# Reading a minibinder interface on TsaE

A phenylalanine in a loop of TsaE is the landmark of this binding site, which continues along a neighbouring strand to a helical patch. The target is the tRNA threonylcarbamoyladenosine biosynthesis protein TsaE from a Dehalococcoidia bacterium, and the binder has 64 residues. Every structure and binding outcome here comes from computation, not experiment.

Target sequence: MTHTRVEFISRSPEDTQTFGKRMGQMAKANDIFLLTGPLGAGKTCLTQGIVWGLGCHEYARSPTFIIATIYQGRLPIYHLDLFRIESSLELLDIGVEEYLEGEGVCIIEWADRTNDLFPLDSIKINLEHTRNRTHRKITIIAPDTSSGNLLRDLVSGF

Starting binder: MKIIGNFVEFDVPVLNANGEPQLIRFIGPLDKVEEIAARMRAIAEEEMKSFTPEQREEAERLLQ

Predicted complex (target, then binder):
């Protein structure tokens, strides 16, 4: 399987949320979004955007200690925040396999906390700080299918 | 509330974009259950303030 790589600069938290919304509007059943990057890089902003794009406007913010939140948009939404997870065994205990194999959309923050649990056809999104405090460099690697072409189109509007 | 291993599940009713009640499921660690339960209760109370009697009735049915 080949992959498409795109990069762009988000200039604000609002830009990050807007891009997330476009991603959520285009998301398909079984899409898995793996978000990585340091604290404060905008993973939660991007997650909020994706959830809004999937049509969940009364989104629940992840209260302290919550690891998984299951929403219903136009597709089921499985939002995992793995910041506090120390091993793959904890993740298996909450049934992550059912979410990954289900017919919804998975959004996984801190996805690099667990090695090798996620399918190779997952959509990887890395967020990095830049020298400009409000800018973020966003790198997306996705399977080279119609999704890859759509990602290039989505990024061109920034 | 449902306990699964070292985790707890809470379902909280919200209104979707069409005004229909639906559940959001939150999962967190069992050793934080008291803090999570208090927070989930508060969120549910705030969400349900805007429900009509019909919406409340449907939300209660979903929580059964």
């Amino acid at each position: 399987m080949t992959h498409t790589r795109v990069e762009f600069i988000s200039r604000s938290p609002e830009d990050t949320q807007t891009f997330g919304k476009r991603m959520g509007q285009m998301a398909k059943a079984n899409d898995i979004f793996l978000l990585t990057g340091p604290l404060g890089a905008g993973k939660t902003c991007l997650t909020q955007g994706i959830v809004w794009g999937l049509g969940c406007h009364e989104y629940a913010r992840s209260p302290t200690f919550i690891i998984a939140t299951i929403y219903q948009g136009r597709l089921p939404i499985y939002h995992l925040d793995l910041f506090r997870i120390e091993s793959s065994l904890e993740l298996l205990d909450i049934g992550v396999e059912e979410y990954l194999e289900g017919e919804g959309v998975c959004i996984i923050e801190w996805a690099d906390r667990t090695n090798d649990l996620f399918p190779l056809d997952s959509i990887k999104i890395n967020l990095e700080h830049t020298r400009n405090r409000t800018h973020r460099k966003i790198t997306i690697i996705a399977p080279d299918t119609s999704s890859g072409n759509l990602l290039r189109d989505l990024v061109s509007g920034f | 509330m449902k306990i699964i291993g070292n985790f707890v599940e809470f379902d909280v009713p919200v209104l979707n974009a069409n005004g229909e009640p639906q559940l959001i499921r939150f999962i967190g660690p069992l050793d934080k259950v008291e803090e999570i339960a208090a927070r989930m209760r508060a969120i549910a109370e705030e969400e349900m303030k805007s429900f009509t009697p019909e919406q409340r009735e449907e939300a209660e049915r979903l929580l059964q």

The binder's third strand pairs with the target's I67–I70 stretch, while its first helix lies against the P63–I66 loop, home of the landmark F65. All mutations are in the binder. Each mutant is built from and compared with the incumbent, the leading design at that point.

## Mutant 1: F7L/I27F

Binder F7, in the second strand, rests against target I67, D93 and I94. I27, in the third, forms backbone hydrogen bonds with target I67 and A68 and contacts A68 and I70. What happens when one shrinks and the other grows?

Result: Predicted affinity is much lower, and the binder cannot be placed reliably. Lost packing or crowding could be responsible, but the mutations are not separated.

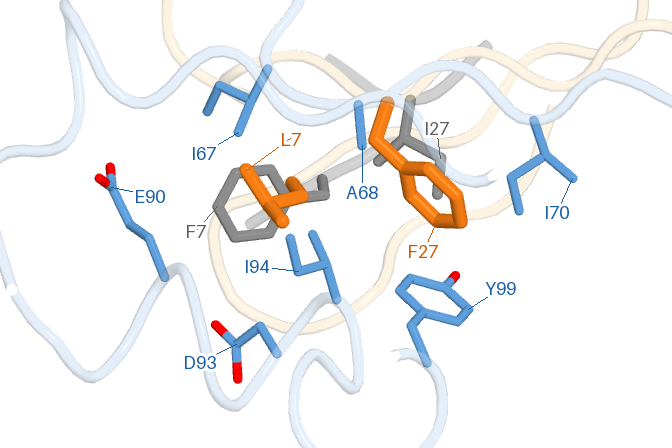
F7L/I27F near target I67, A68, I70, D93 and I94, with old side chains gray, new ones orange and target residues blue. In every panel, a dashed line is a polar contact in that particular model; only those that persist from model to model count as bonds in the text.

## Mutant 2: A17P

Binder A17 sits in a loop without lasting contact to the target. Does a rigid proline matter here?

Result: Predicted affinity is essentially unchanged. P17 only grazes target G55, probably too lightly to count.

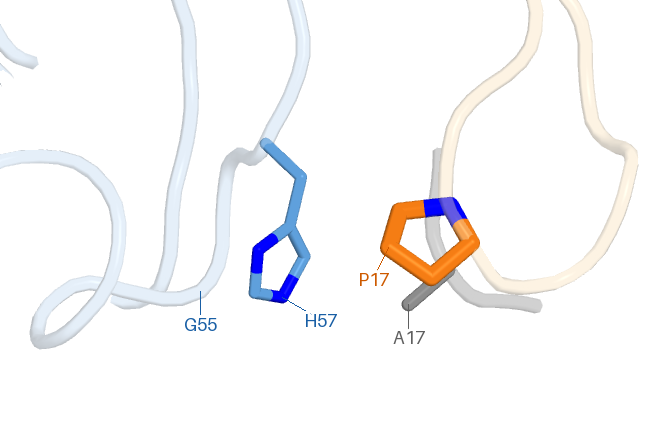
A17P with target G55 and H57.

## Mutant 3: K32R

The binder's loop residue K32 leans on target F65. How does arginine compare?

Result: The mutant matches the incumbent in predicted affinity. R32 also meets F65, so these long, positive side chains appear interchangeable.

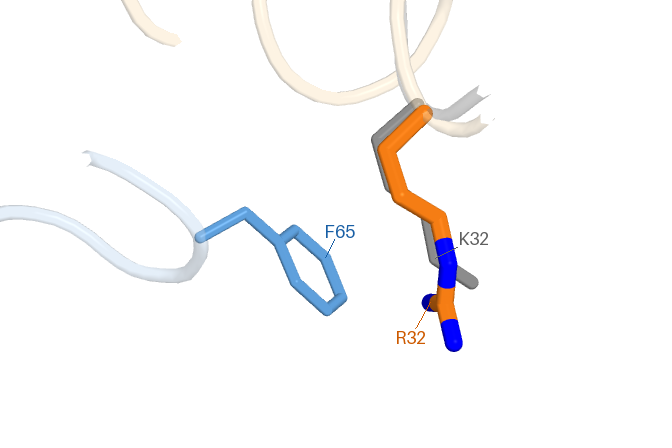
K32R beside target F65.

## Mutant 4: L15P

Binder L15, in the second strand, brushes target E58. What does proline do in its place?

Result: Predicted affinity hardly moves. P15 keeps the faint contact. Proline often disrupts strands, but this peripheral position seems to accept it.

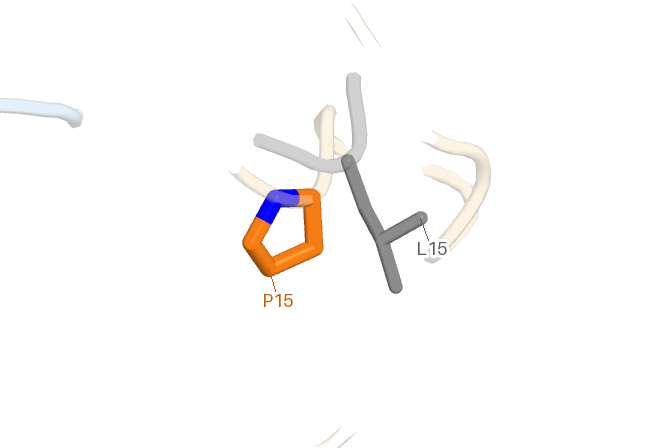
L15P, with no target residue near enough to be drawn.

## Mutant 5: F7L/F26M

Binder F7 touches target I67, D93 and I94, while F26, in the pairing strand, sits against target P63, I66 and T69. How do aliphatic replacements for both rings fare?

Result: Predicted affinity is lower. L7 retains only I94, M26 misses P63, and binder I27 loses target I70. Binder E47 gains a salt bridge with target R61 but also nears the like-charged E58. Thinner hydrophobic packing is a plausible cause, though neither mutation can be singled out.

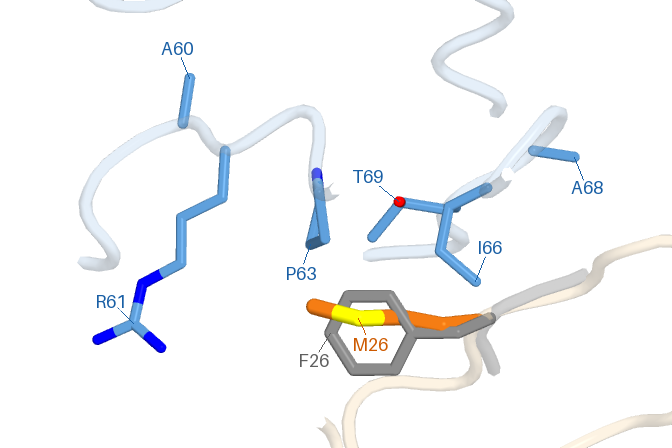
F26M with target P63, I66, A68 and T69.

## Mutant 6: F26V

Binder F26 spans target P63, I66 and T69. What follows from substituting valine, a good strand former?

Result: This mutant has much lower predicted affinity. V26 reaches only I66, suggesting that a short hydrophobic side chain cannot fill the ring's space.

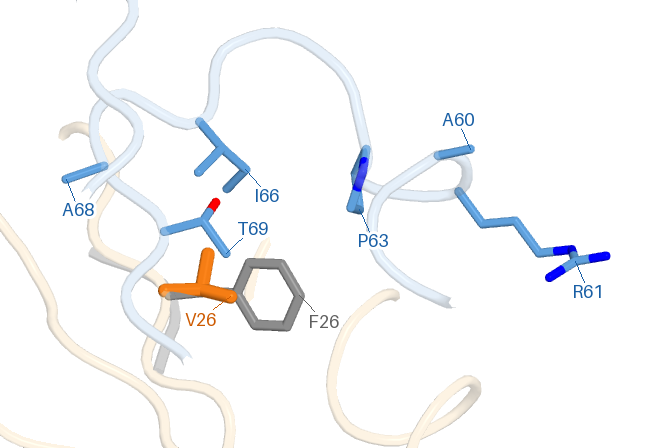
F26V with target P63, I66 and T69.

## Mutant 7: G28S

Binder G28, in the pairing strand, lightly touches target F65, I66 and I67. What is the effect of adding a small polar side chain?

Result: Predicted affinity is lower than the incumbent's. S28 still skims F65 and I66, but not I67. That small difference explains little; the close approach of the chains may favor glycine.

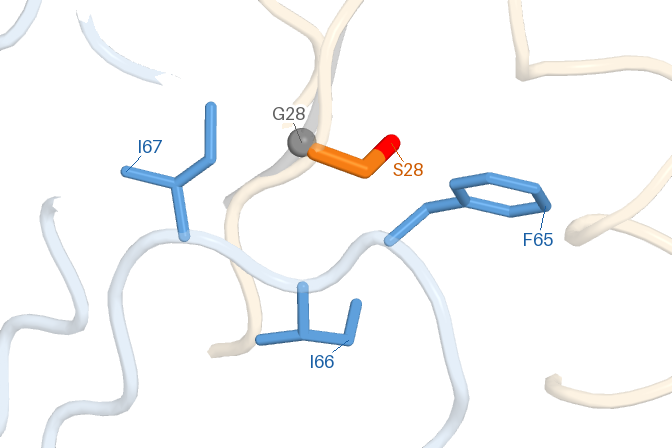
G28S beside target F65, I66 and I67.

## Mutant 8: R25F/F26W

Binder R25 lies against target I70 and hydrogen-bonds to it backbone to backbone. Its neighbour F26 contacts target P63, I66 and T69. How does the strand respond to phenylalanine and tryptophan?

Result: No dependable binding arrangement emerges, and predicted affinity is far lower. The bulky rings may obstruct strand pairing, although either mutation could be the cause.

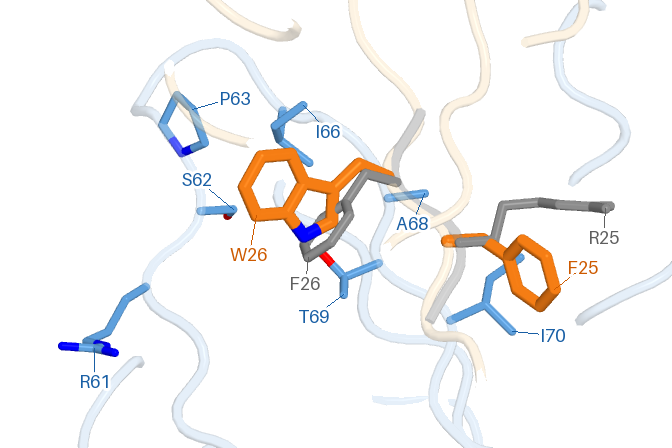
R25F/F26W with target P63, I66, T69 and I70.

## Mutant 9: K32H/R39Q

Binder K32 contacts target F65, and R39, in the first helix, just reaches target P63. What comes of exchanging these positive residues for histidine and glutamine?

Result: Predicted affinity is higher, and this mutant becomes the incumbent. H32 stays against F65. Q39 settles against P63 and T64 and hydrogen-bonds to the T64 backbone, a natural partner for an amide. These new contacts make Q39 the likelier contributor, but it is never tested alone.

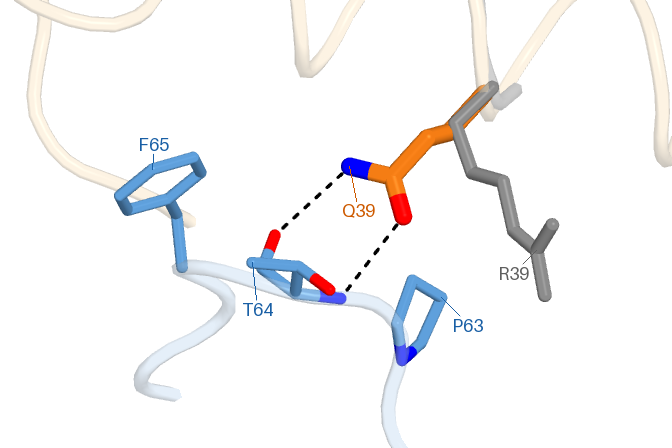
R39Q with target P63, T64 and F65.

## Mutant 10: F26G

Binder F26 covers target P63, I66 and T69. How does the new incumbent respond to removing that side chain?

Result: Much lower predicted affinity follows. G26 makes only glancing contact with target I66, A68 and T69, and binder M40 loses P63. Binder I43 now meets target R61, while E47 approaches the like-charged E58. The missing ring probably leaves a gap that unsettles nearby packing.

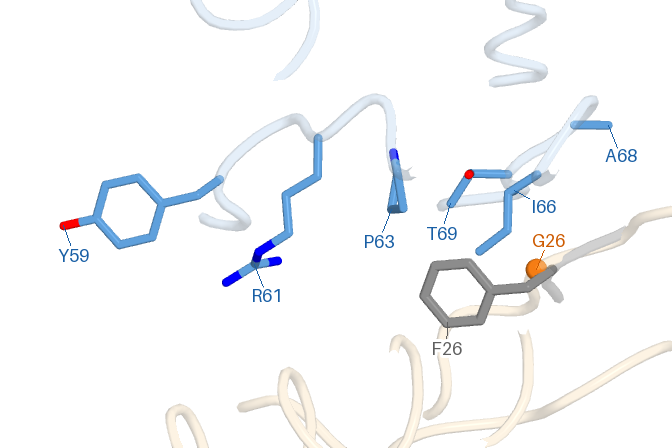
F26G with target P63, I66, A68 and T69.

## Mutant 11: I27V/H32L

Binder I27 pairs with the backbone of target I67 and A68 and, in the starting design, contacts A68 and I70. H32 rests on target F65. What do valine and leucine change?

Result: Predicted affinity holds steady, so the incumbent stays. V27 keeps the backbone bonds and the A68 contact without reaching I70, and L32 still meets F65. Preserved strand pairing may explain the tolerance.

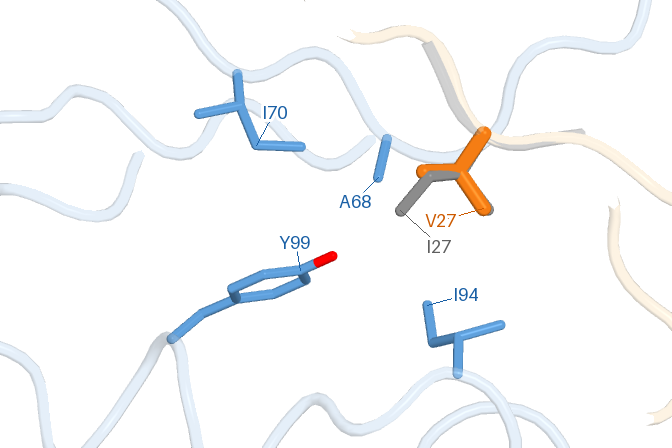
I27V with target A68, I70, I94 and Y99.

## Mutant 12: Q22V/A44T

In the incumbent, binder Q22 of the third strand only brushes target Q72, and the helical A44 has no persistent target partner. Do two β-branched residues make a difference?

Result: There is no appreciable change in predicted affinity. Neither V22 nor T44 engages the target consistently, so both positions look peripheral.

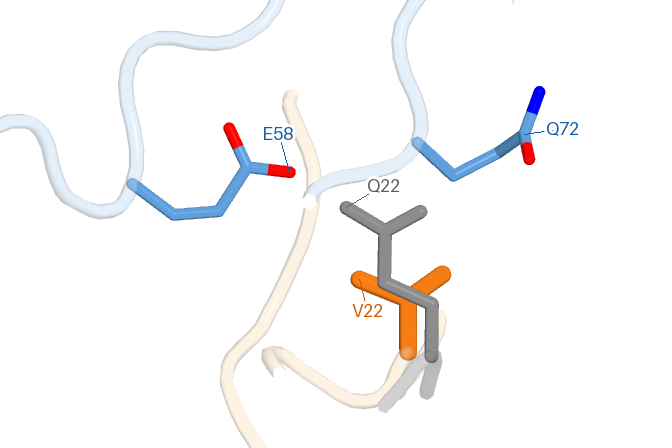
Q22V near target E58 and Q72.

## Mutant 13: F26K

Binder F26 presents a nonpolar face to target P63, I66 and T69. How does a long, charged lysine perform there?

Result: Predicted affinity is lower. K26 touches target S62, I66 and T69 and hydrogen-bonds to S62 and T69, but misses P63, while binder Q39 loses its packing against T64. Length may explain why lysine costs less than valine or glycine, yet its polar bonds apparently cannot replace the ring.

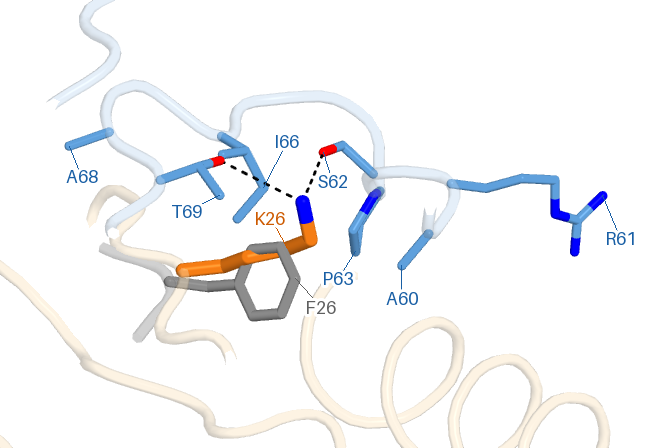
F26K with target S62, P63, I66 and T69.

## Mutant 14: A17P

The binder's loop residue A17 still lacks a regular target partner. What does proline do alongside H32 and Q39?

Result: Again, predicted affinity stays level. P17 skims target G55 and H57, consistent with a position on the fringe.

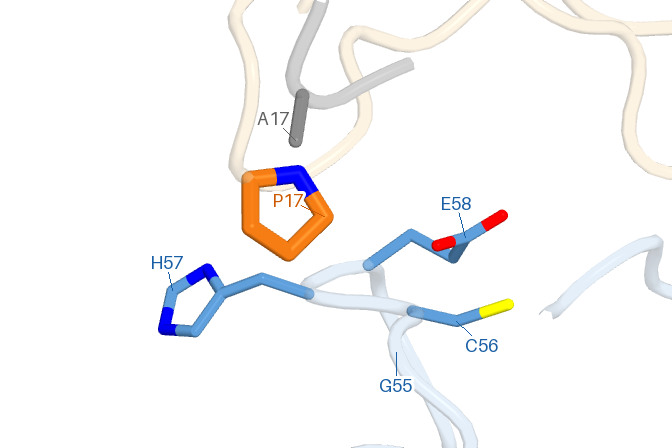
A17P near target G55, C56, H57 and E58.

## Mutant 15: E35K

Binder E35, in the first helix, lies against target F65. Does reversing its charge matter?

Result: The reversal leaves predicted affinity about the same. K35 also contacts F65, suggesting that the uncharged ring uses the side chain's hydrocarbon portion whatever the charge at its tip.

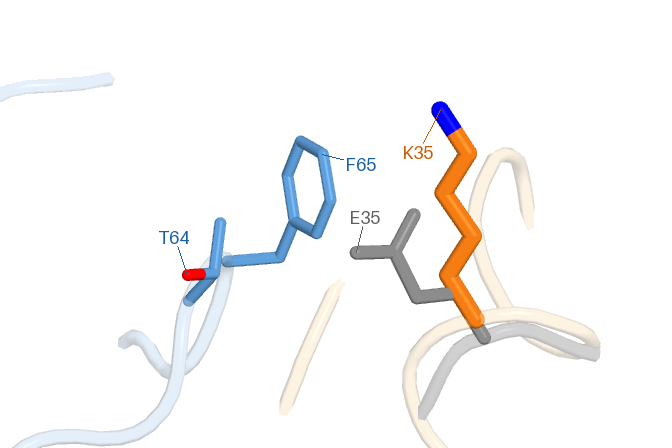
E35K beside target T64 and F65.

## Mutant 16: E47K

Binder E47, farther along that helix, makes no sustained target contact in the incumbent. Does reversing this charge matter?

Result: With higher predicted affinity, this mutant takes over as the incumbent. K47 forms a salt bridge with target E58. Mutants 5 and 10 place E47 near that same glutamate, so lysine probably turns a potential repulsion into an attraction.

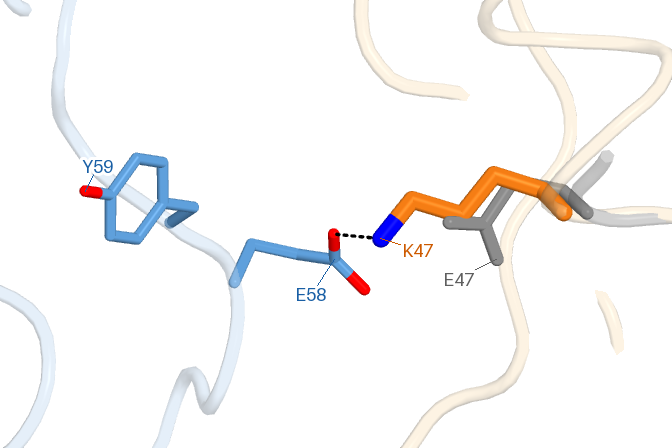
E47K with target E58 and Y59.

## Mutant 17: I36K

Binder I36, also in the first helix, nestles against target F65 and I66. How does lysine fare here?

Result: Predicted affinity is far lower, with no trustworthy placement of the binder. A likely reason is that lysine forces a charge into a hydrophobic contact, away from the water that stabilizes it.

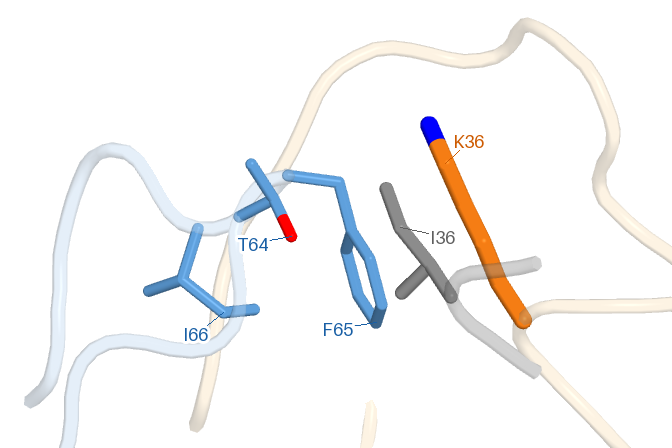
I36K with target T64, F65 and I66.

## The final design

The best design is mutant 16, which carries K32H/R39Q/E47K. Its predicted affinity is much higher than the starting binder's, and its interface is modelled with confidence.

Final binder: MKIIGNFVEFDVPVLNANGEPQLIRFIGPLDHVEEIAAQMRAIAEEKMKSFTPEQREEAERLLQ

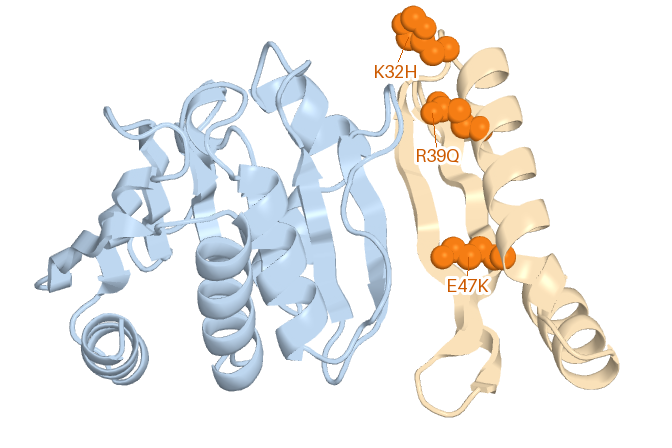
The final complex, with the target pale blue, the binder pale orange and side chains that differ from the start as orange spheres.

## What this target wants

The predictions favor a binder strand that pairs with target I67, A68 and I70 through the backbone of positions 25 and 27, with isoleucine or valine at 27 and glycine at 28. Around it they favor hydrophobic packing: binder F26 against target P63, I66 and T69, and I36 against F65 and I66. Binder P29 and M40 also line this loop but are never varied, and F7 reaches target I67, D93 and I94 but is never changed alone.

At the edges, the models favor lysine at binder position 47, opposite target E58, and the H32/Q39 pair, whose glutamine bonds to the target's T64 backbone. Binder positions 32 and 35 accept varied side chains against F65, and 15, 17, 22 and 44 tolerate the replacements tried.

The predictions argue against shortening F26, placing lysine at 26 or 36, or giving position 28 a serine. They also disfavor F7L/I27F, F7L/F26M and R25F/F26W, each of which alters the packing in and around the pairing strand.